The target was a cytoplasmic protein from Spirochaetia.

Target sequence: MNYSDATIKEAHRATFANERRILASDSCTCFYCGHTFNPQTEKKLYWIEERPPRDKTLRCPMCGIDCLLGSASGFPIHDPEFLLKCTEAWFNGISRISDGKPIERVSWVALLLEDS

Starting minibinder: GKRRLKTYGKSKFEKLAQSDDESTARFGERSVSLLDMAEDIAEDPELSDEEAKEKIRNSIEAQLNDKDFSEELNKLFNEEEKANVFKVEVIIQ

This is the structural model for those sequences.
Amino acid sequence: MNYSDATIKEAHRATFANERRILASDSCTCFYCGHTFNPQTEKKLYWIEERPPRDKTLRCPMCGIDCLLGSASGFPIHDPEFLLKCTEAWFNGISRISDGKPIERVSWVALLLEDS
Amino acid sequence: GKRRLKTYGKSKFEKLAQSDDESTARFGERSVSLLDMAEDIAEDPELSDEEAKEKIRNSIEAQLNDKDFSEELNKLFNEEEKANVFKVEVIIQ
Repeated sequence: MNYSDATIKEAHRATFANERRILASDSCTCFYCGHTFNPQTEKKLYWIEERPPRDKTLRCPMCGIDCLLGSASGFPIHDPEFLLKCTEAWFNGISRISDGKPIERVSWVALLLEDS
Repeated sequence: GKRRLKTYGKSKFEKLAQSDDESTARFGERSVSLLDMAEDIAEDPELSDEEAKEKIRNSIEAQLNDKDFSEELNKLFNEEEKANVFKVEVIIQ
């Protein structure tokens, strides 16, 4: 399937305030790490509280990104080409498909994790 | 031991979330929720210390790799500020 830039941008906007669509879905795909899960049976869901009256936005239970689409979204969330096109556009081709490493590491803000 | 997360930028993100500018406010809201989730991961008794640290690191990295998020971050913070706003410490007692 050949996906236009406009379609990919619309898909990105659809990840925002997606509560109703997610709760109507039997499958969700994360467009950063590729994790697929059923939101109806997921143990714990993390929601972003959006400014009312907007619906909430779901975070991926695997990687924490807020770039999920559900099967009720109208987008081809199971097409690997669609996943790759979104990842290229939204993350400059950097992704964690599975427990793997980013395809390309960006040079910006360093994270510090320290034990006490 | 009991585990928790110390954050350094959360109050700044809370202020941004109150902005009249919608893109700034959304950036603040996303940043607060990311740190809230990181706090929850830090306190999750089902995770080992290493699992919690890795999941927190990966979650922050995932958000910072989002093009739209990082572009807004670059508008709002200079290089020195960026190095510190998502600084977190996992405290193990």

All structures and shifts in binding described here came from a computational model that judged predicted interfaces; none was measured.

Ser33Asp left predicted binding about level with the starting design, which remained the baseline. On binder helix 2, Ser33 had rested against target Ile48 and hydrogen-bonded to target Arg59. Aspartate kept the packing and turned the hydrogen bond into a salt bridge. Losses elsewhere, including the bond from binder Asn58 to target Arg96, may have offset the new charge pair.

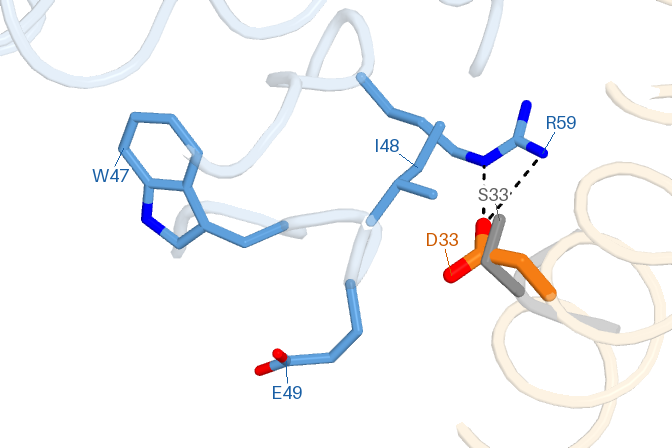
Ser33Asp beside target Ile48 and Arg59, with the old side chain in gray, the new one in orange and target residues in blue. The close-ups each come from a single predicted structure, whose polar contacts are dashed; the text follows the consensus of the predictions, so the two can differ.

Arg30Pro was predicted to impair binding severely. Arg30, also on helix 2, had made a backbone hydrogen bond to target Arg59 and a salt bridge with target Asp66. With proline, the binder could not be placed reliably on the target. Proline has neither a positive charge nor a backbone NH, so it probably both removed the salt bridge and disturbed the helix.

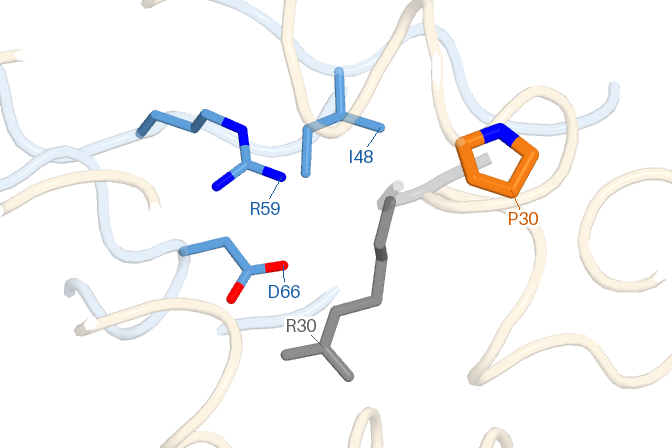
Arg30Pro overlaid on the baseline pose, near target Ile48, Arg59 and Asp66.

Leu34Asp came out far behind in the prediction. The helix 2 leucine had lain against target Arg59, and aspartate formed a salt bridge with that residue instead. Meanwhile, binder Gln63 lost its hydrogen bond to the same arginine, and binder Asp40 lost its bond to target Tyr46. The charge pair apparently could not repay the loss of nonpolar packing and of these bonds.

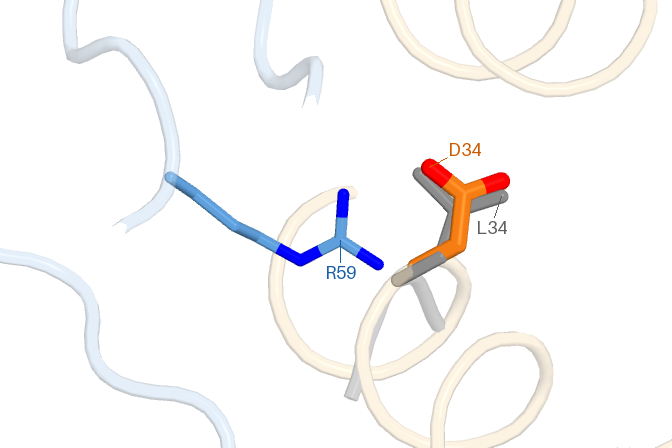
Leu34Asp next to target Arg59.

Val90Ile made no appreciable difference in silico. On binder strand 2, valine had only grazed target Glu114 and Asp115. Isoleucine packed against target Leu113, and its backbone paired with those of target Leu112 and Glu114. However, binder Ile92 lost its backbone hydrogen bond to target Ser116, suggesting that the strand had merely traded one attachment for another.

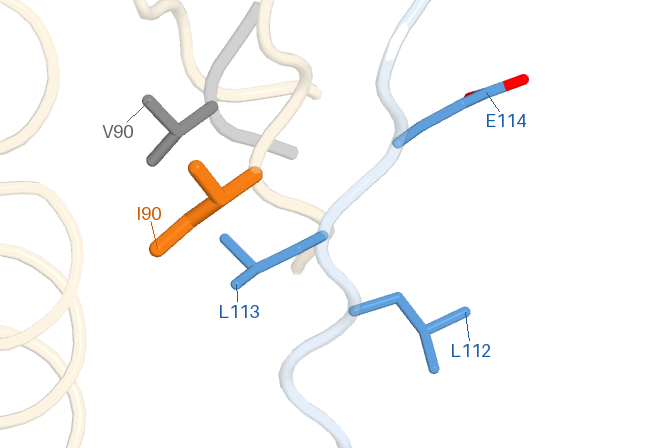
Val90Ile alongside target Leu112, Leu113 and Glu114.

With Ala62Leu, the design was expected to be a much weaker binder. The small helix 3 alanine had fitted against target Tyr32 and Ile65. Leucine kept both and also reached target Cys63, but the hydrogen bonds from binder Asn58 to target Arg96 and from binder Asn65 to target Tyr32 disappeared. The extra bulk may have pushed these neighbors away from their partners.

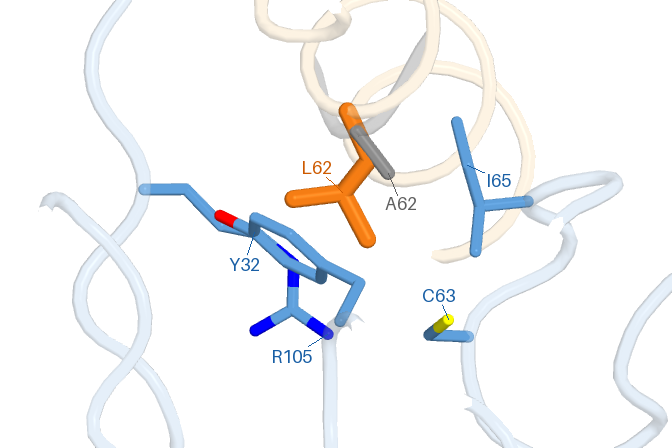
Ala62Leu among target Tyr32, Cys63 and Ile65.

Met37Trp underperformed the baseline in silico. From helix 2, the flexible methionine had touched target Tyr46, Arg59 and Gly64. Tryptophan exchanged the Arg59 contact for target Cys63, and hydrogen bonds to target Arg51, Tyr46 and Arg96 were lost elsewhere. A broad, rigid ring seemed to fit this site less well than a slender chain.

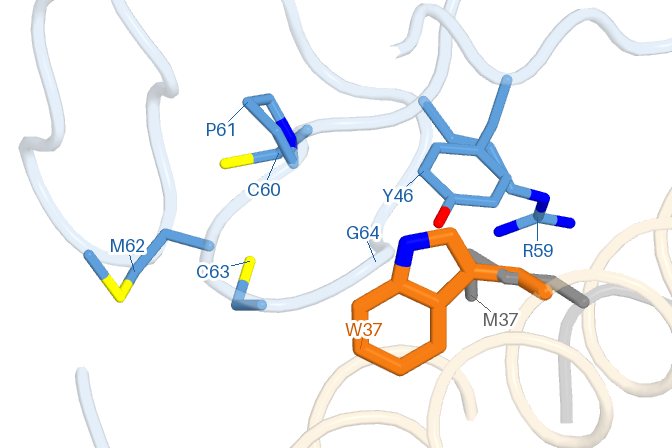
Met37Trp with target Tyr46 and the stretch from Arg59 to Gly64.

Ile56Arg + Leu64Phe + Asn65Arg, all on helix 3, was predicted to bind far worse. Ile56 had made no lasting contact with the target, Leu64 had leaned on target Trp108 and Val109, and Asn65 had hydrogen-bonded to target Tyr32 while touching target Ile94. The variant gave no trustworthy bound arrangement. Added bulk or positive charge could have been responsible, but no single change could be blamed.

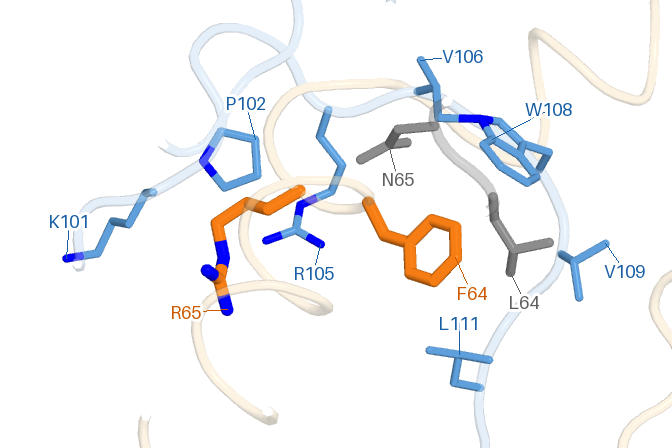
Leu64Phe and Asn65Arg superimposed on the baseline pose, near target Arg105, Trp108 and Val109.

Lys55Ile came out behind in the prediction. The helix 3 lysine had donated a hydrogen bond to the backbone of target Pro61, whereas the shorter, nonpolar isoleucine found no stable partner. Binder Gln63 also lost its packing against target Ile65. A new salt bridge between binder Glu61 and target Arg105 was apparently too little compensation.

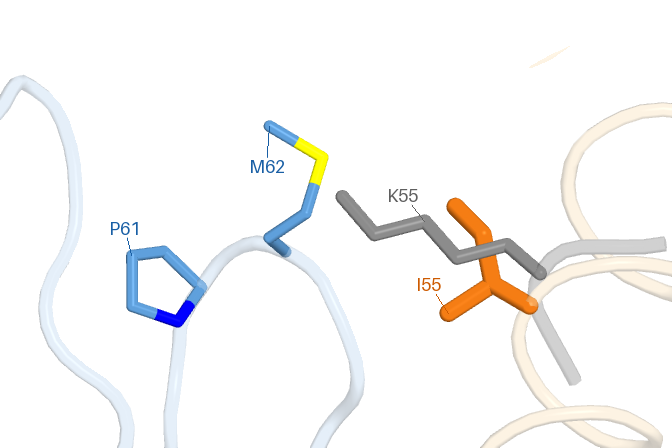
Lys55Ile near target Pro61 and Met62.

The combination Met37Leu + Ala62Val + Ile92Tyr was expected to be a weaker binder. Leu37 held on to target Tyr46 but no longer reached target Arg59 or Gly64. Val62 added target Cys63 to alanine's contacts, while binder Ser59 lost its hydrogen bond to that cysteine's backbone. Tyr92 only brushed target Ser116, where Ile92 had made a backbone hydrogen bond. The effects could not be separated, although they were consistent with the earlier variants at positions 37 and 62.

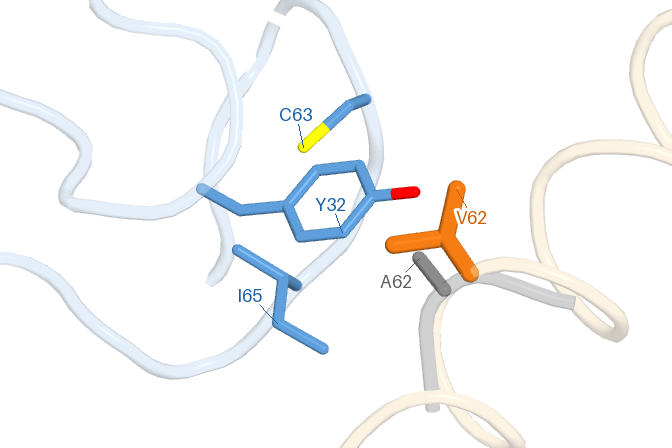
Ala62Val, from the combined variant, with target Tyr32, Cys63 and Ile65.

Asp40Leu was predicted to impair binding. On helix 2, Asp40 had formed a salt bridge with target Lys44 and had both hydrogen-bonded to and packed against target Tyr46. Leucine preserved only the packing, and its aliphatic side chain seemed to offer too little in return for the polar contacts.

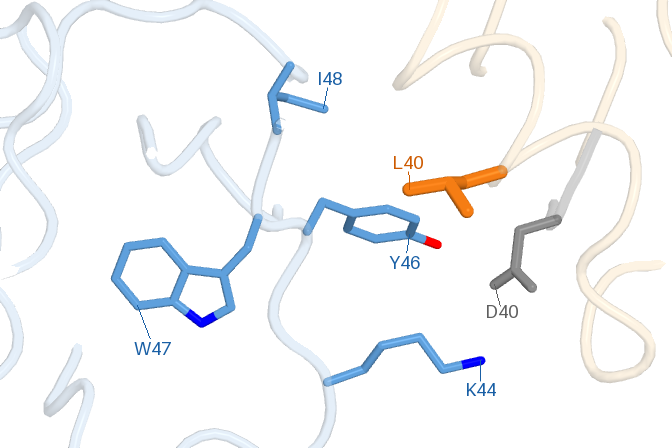
Asp40Leu beside target Lys44 and Tyr46.

Asp40His came out ahead in the prediction and became the new baseline. Histidine likewise kept only the packing against target Tyr46, so aspartate's polar contacts were not essential. Elsewhere, binder Glu61 gained a salt bridge with target Arg105, and binder Ile92 paired its backbone with that of target Glu114. A flat, polar ring may suit the tyrosine better than leucine does, though the contacts at position 40 did not themselves explain the difference.

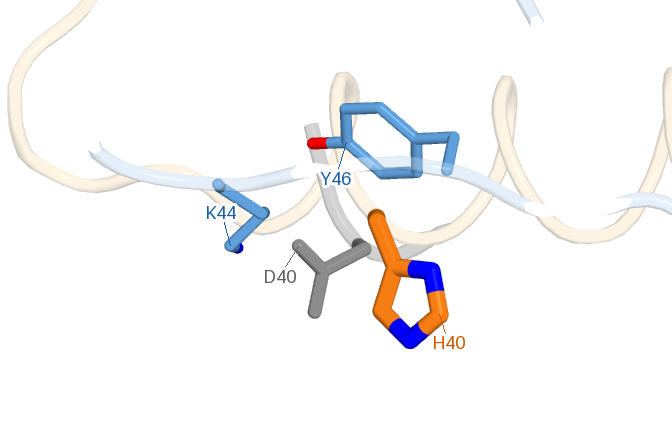
Asp40His beside target Lys44 and Tyr46.

Asp66Ala outperformed the His40 baseline in silico and was carried forward. Binder Asp66, in the loop after helix 3, had touched target Phe91 while sitting close to the target's own Asp66. Alanine kept the phenylalanine contact without placing two negative charges together, the likeliest reason for the gain. In addition, binder Arg57 no longer sat near the like-charged target Arg105, and binder Glu46 formed a salt bridge with target Lys43.

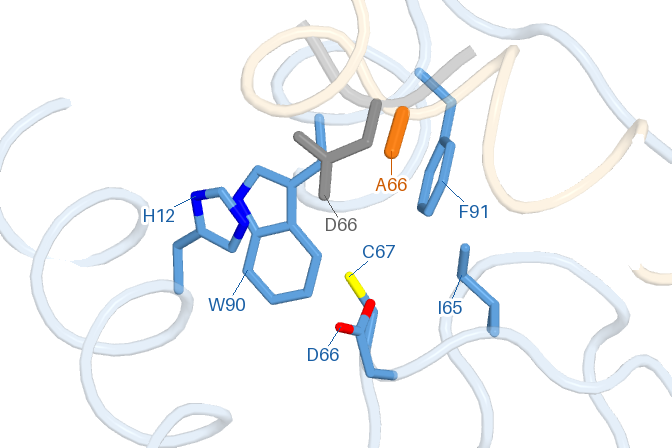
Binder Asp66Ala near target Asp66, Trp90 and Phe91.

Adding Lys15Ala to the baseline with His40 and Ala66 left predicted binding essentially unchanged, and it was not kept. Neither residue at this helix 1 position engaged the target consistently, so shortening the side chain probably cost the interface little.

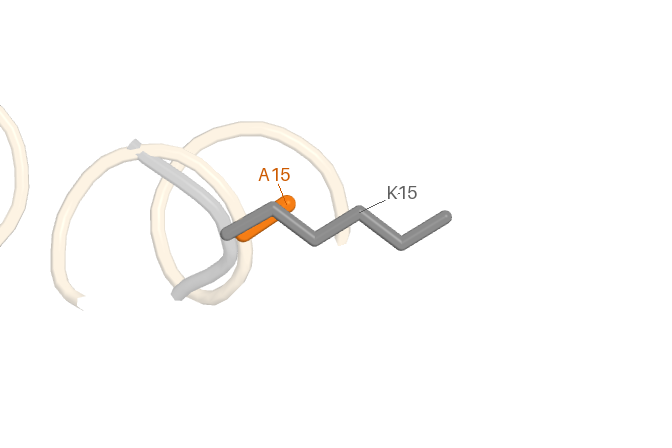
Lys15Ala, with no target residue close enough to be drawn.

Asn65Asp was predicted to bind worse than the baseline. At the end of helix 3, aspartate retained asparagine's hydrogen bond to target Tyr32 and its contact with target Ile94, and it added packing against Tyr32 and a salt bridge with target Arg105. However, binder Arg57, Ala62 and Lys87 lost their packing against target Leu113, Ile65 and Leu112, respectively. In this background, those losses may have outweighed the local gain.

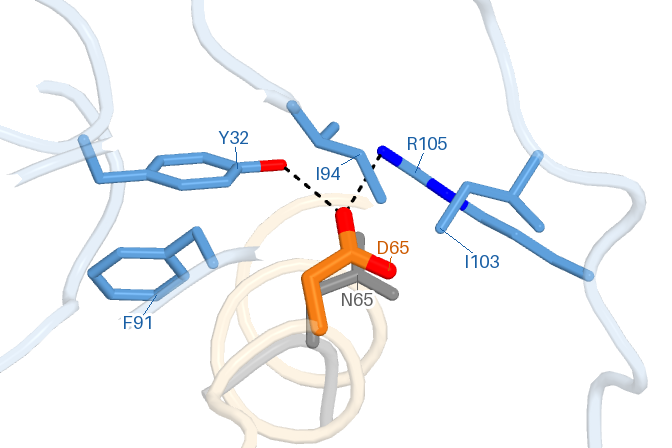
Asn65Asp among target Tyr32, Ile94 and Arg105.

Asp20Glu came out about even in the prediction, so the baseline stood. This loop position had no persistent target contact with either acidic side chain. Elsewhere, binder Glu29 gained a salt bridge with target Arg51, while binder Ile60 and Val90 lost contacts with target Leu111 and Glu114, respectively.

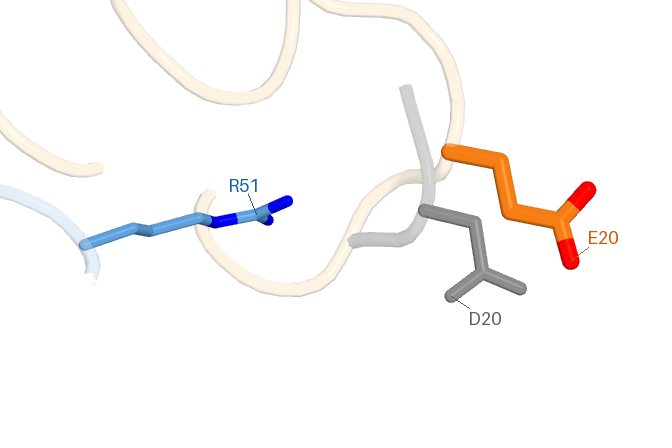
Asp20Glu in the vicinity of target Arg51.

Asp20Glu + Glu29Leu + Asn65Asp was predicted to improve binding, and all three changes entered the baseline. Glu20 still had no steady partner, and Asp65 again added packing against target Tyr32 and a salt bridge with target Arg105. On helix 2, Glu29 had sat near the negative charge of target Glu50, whereas leucine packed against both Glu50 and Arg51 of the target. Binder Lys67 also gained contact with target Trp90.

On their own, Asp20Glu had been neutral and Asn65Asp unfavorable, so exchanging repulsion for packing at position 29 was a plausible explanation. Glu29Leu was never tried alone, however, and the gain may have depended on the combination.

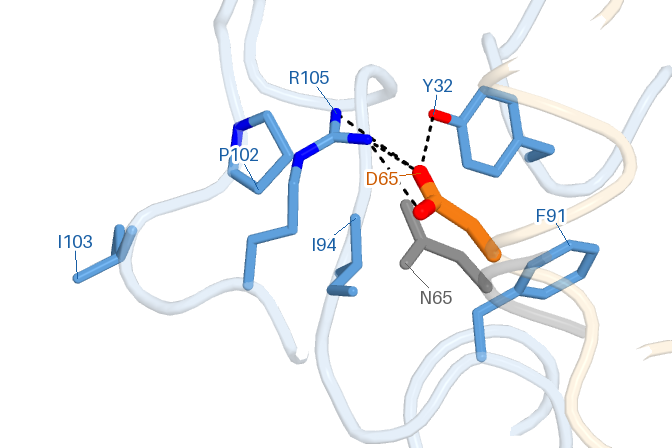
Asn65Asp, from the combined variant, with target Tyr32, Ile94 and Arg105.

The best design overall carried Asp20Glu + Glu29Leu + Asp40His + Asn65Asp + Asp66Ala. Its interface was modelled with confidence, and it was expected to be a much stronger binder than the starting design.

Final sequence: GKRRLKTYGKSKFEKLAQSEDESTARFGLRSVSLLDMAEHIAEDPELSDEEAKEKIRNSIEAQLDAKDFSEELNKLFNEEEKANVFKVEVIIQ

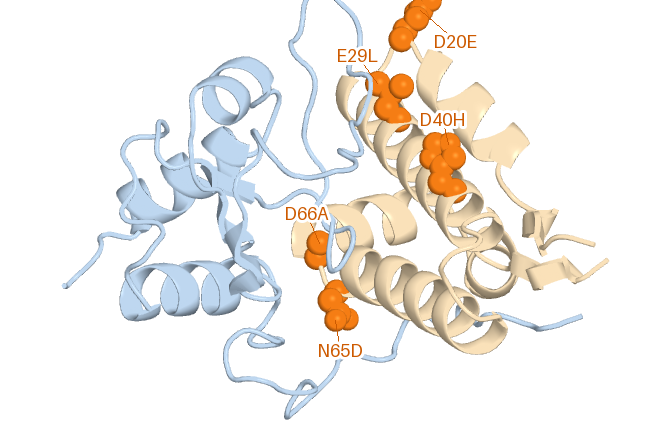
The whole final complex, with the target in pale blue, the binder in pale orange and the side chains that differ from the start as orange spheres.

Taken together, the predictions favored a binder that met this target's loops mainly through helices 2 and 3 and the residues just beyond. On helix 2, they favored Arg30 for target Asp66 and Arg59, nonpolar Leu34 against target Arg59, and flexible Met37 across target Tyr46, Arg59 and Gly64. Histidine was preferred to aspartate or leucine at position 40, while position 33 accepted serine or aspartate. On helix 3, they favored a hydrogen-bond donor such as Lys55 for the backbone of target Pro61, and a small Ala62 against target Tyr32. Position 65 bonded to that tyrosine as asparagine or aspartate, with aspartate coming out ahead only in combination.

Near target Asp66 and Glu50, the predictions favored uncharged binder residues: Ala66 and, less certainly, Leu29. They argued against proline at position 30, aspartate at 34 and extra bulk at 37 or 62, and against counting on a new salt bridge when it came at the expense of existing packing or hydrogen bonds.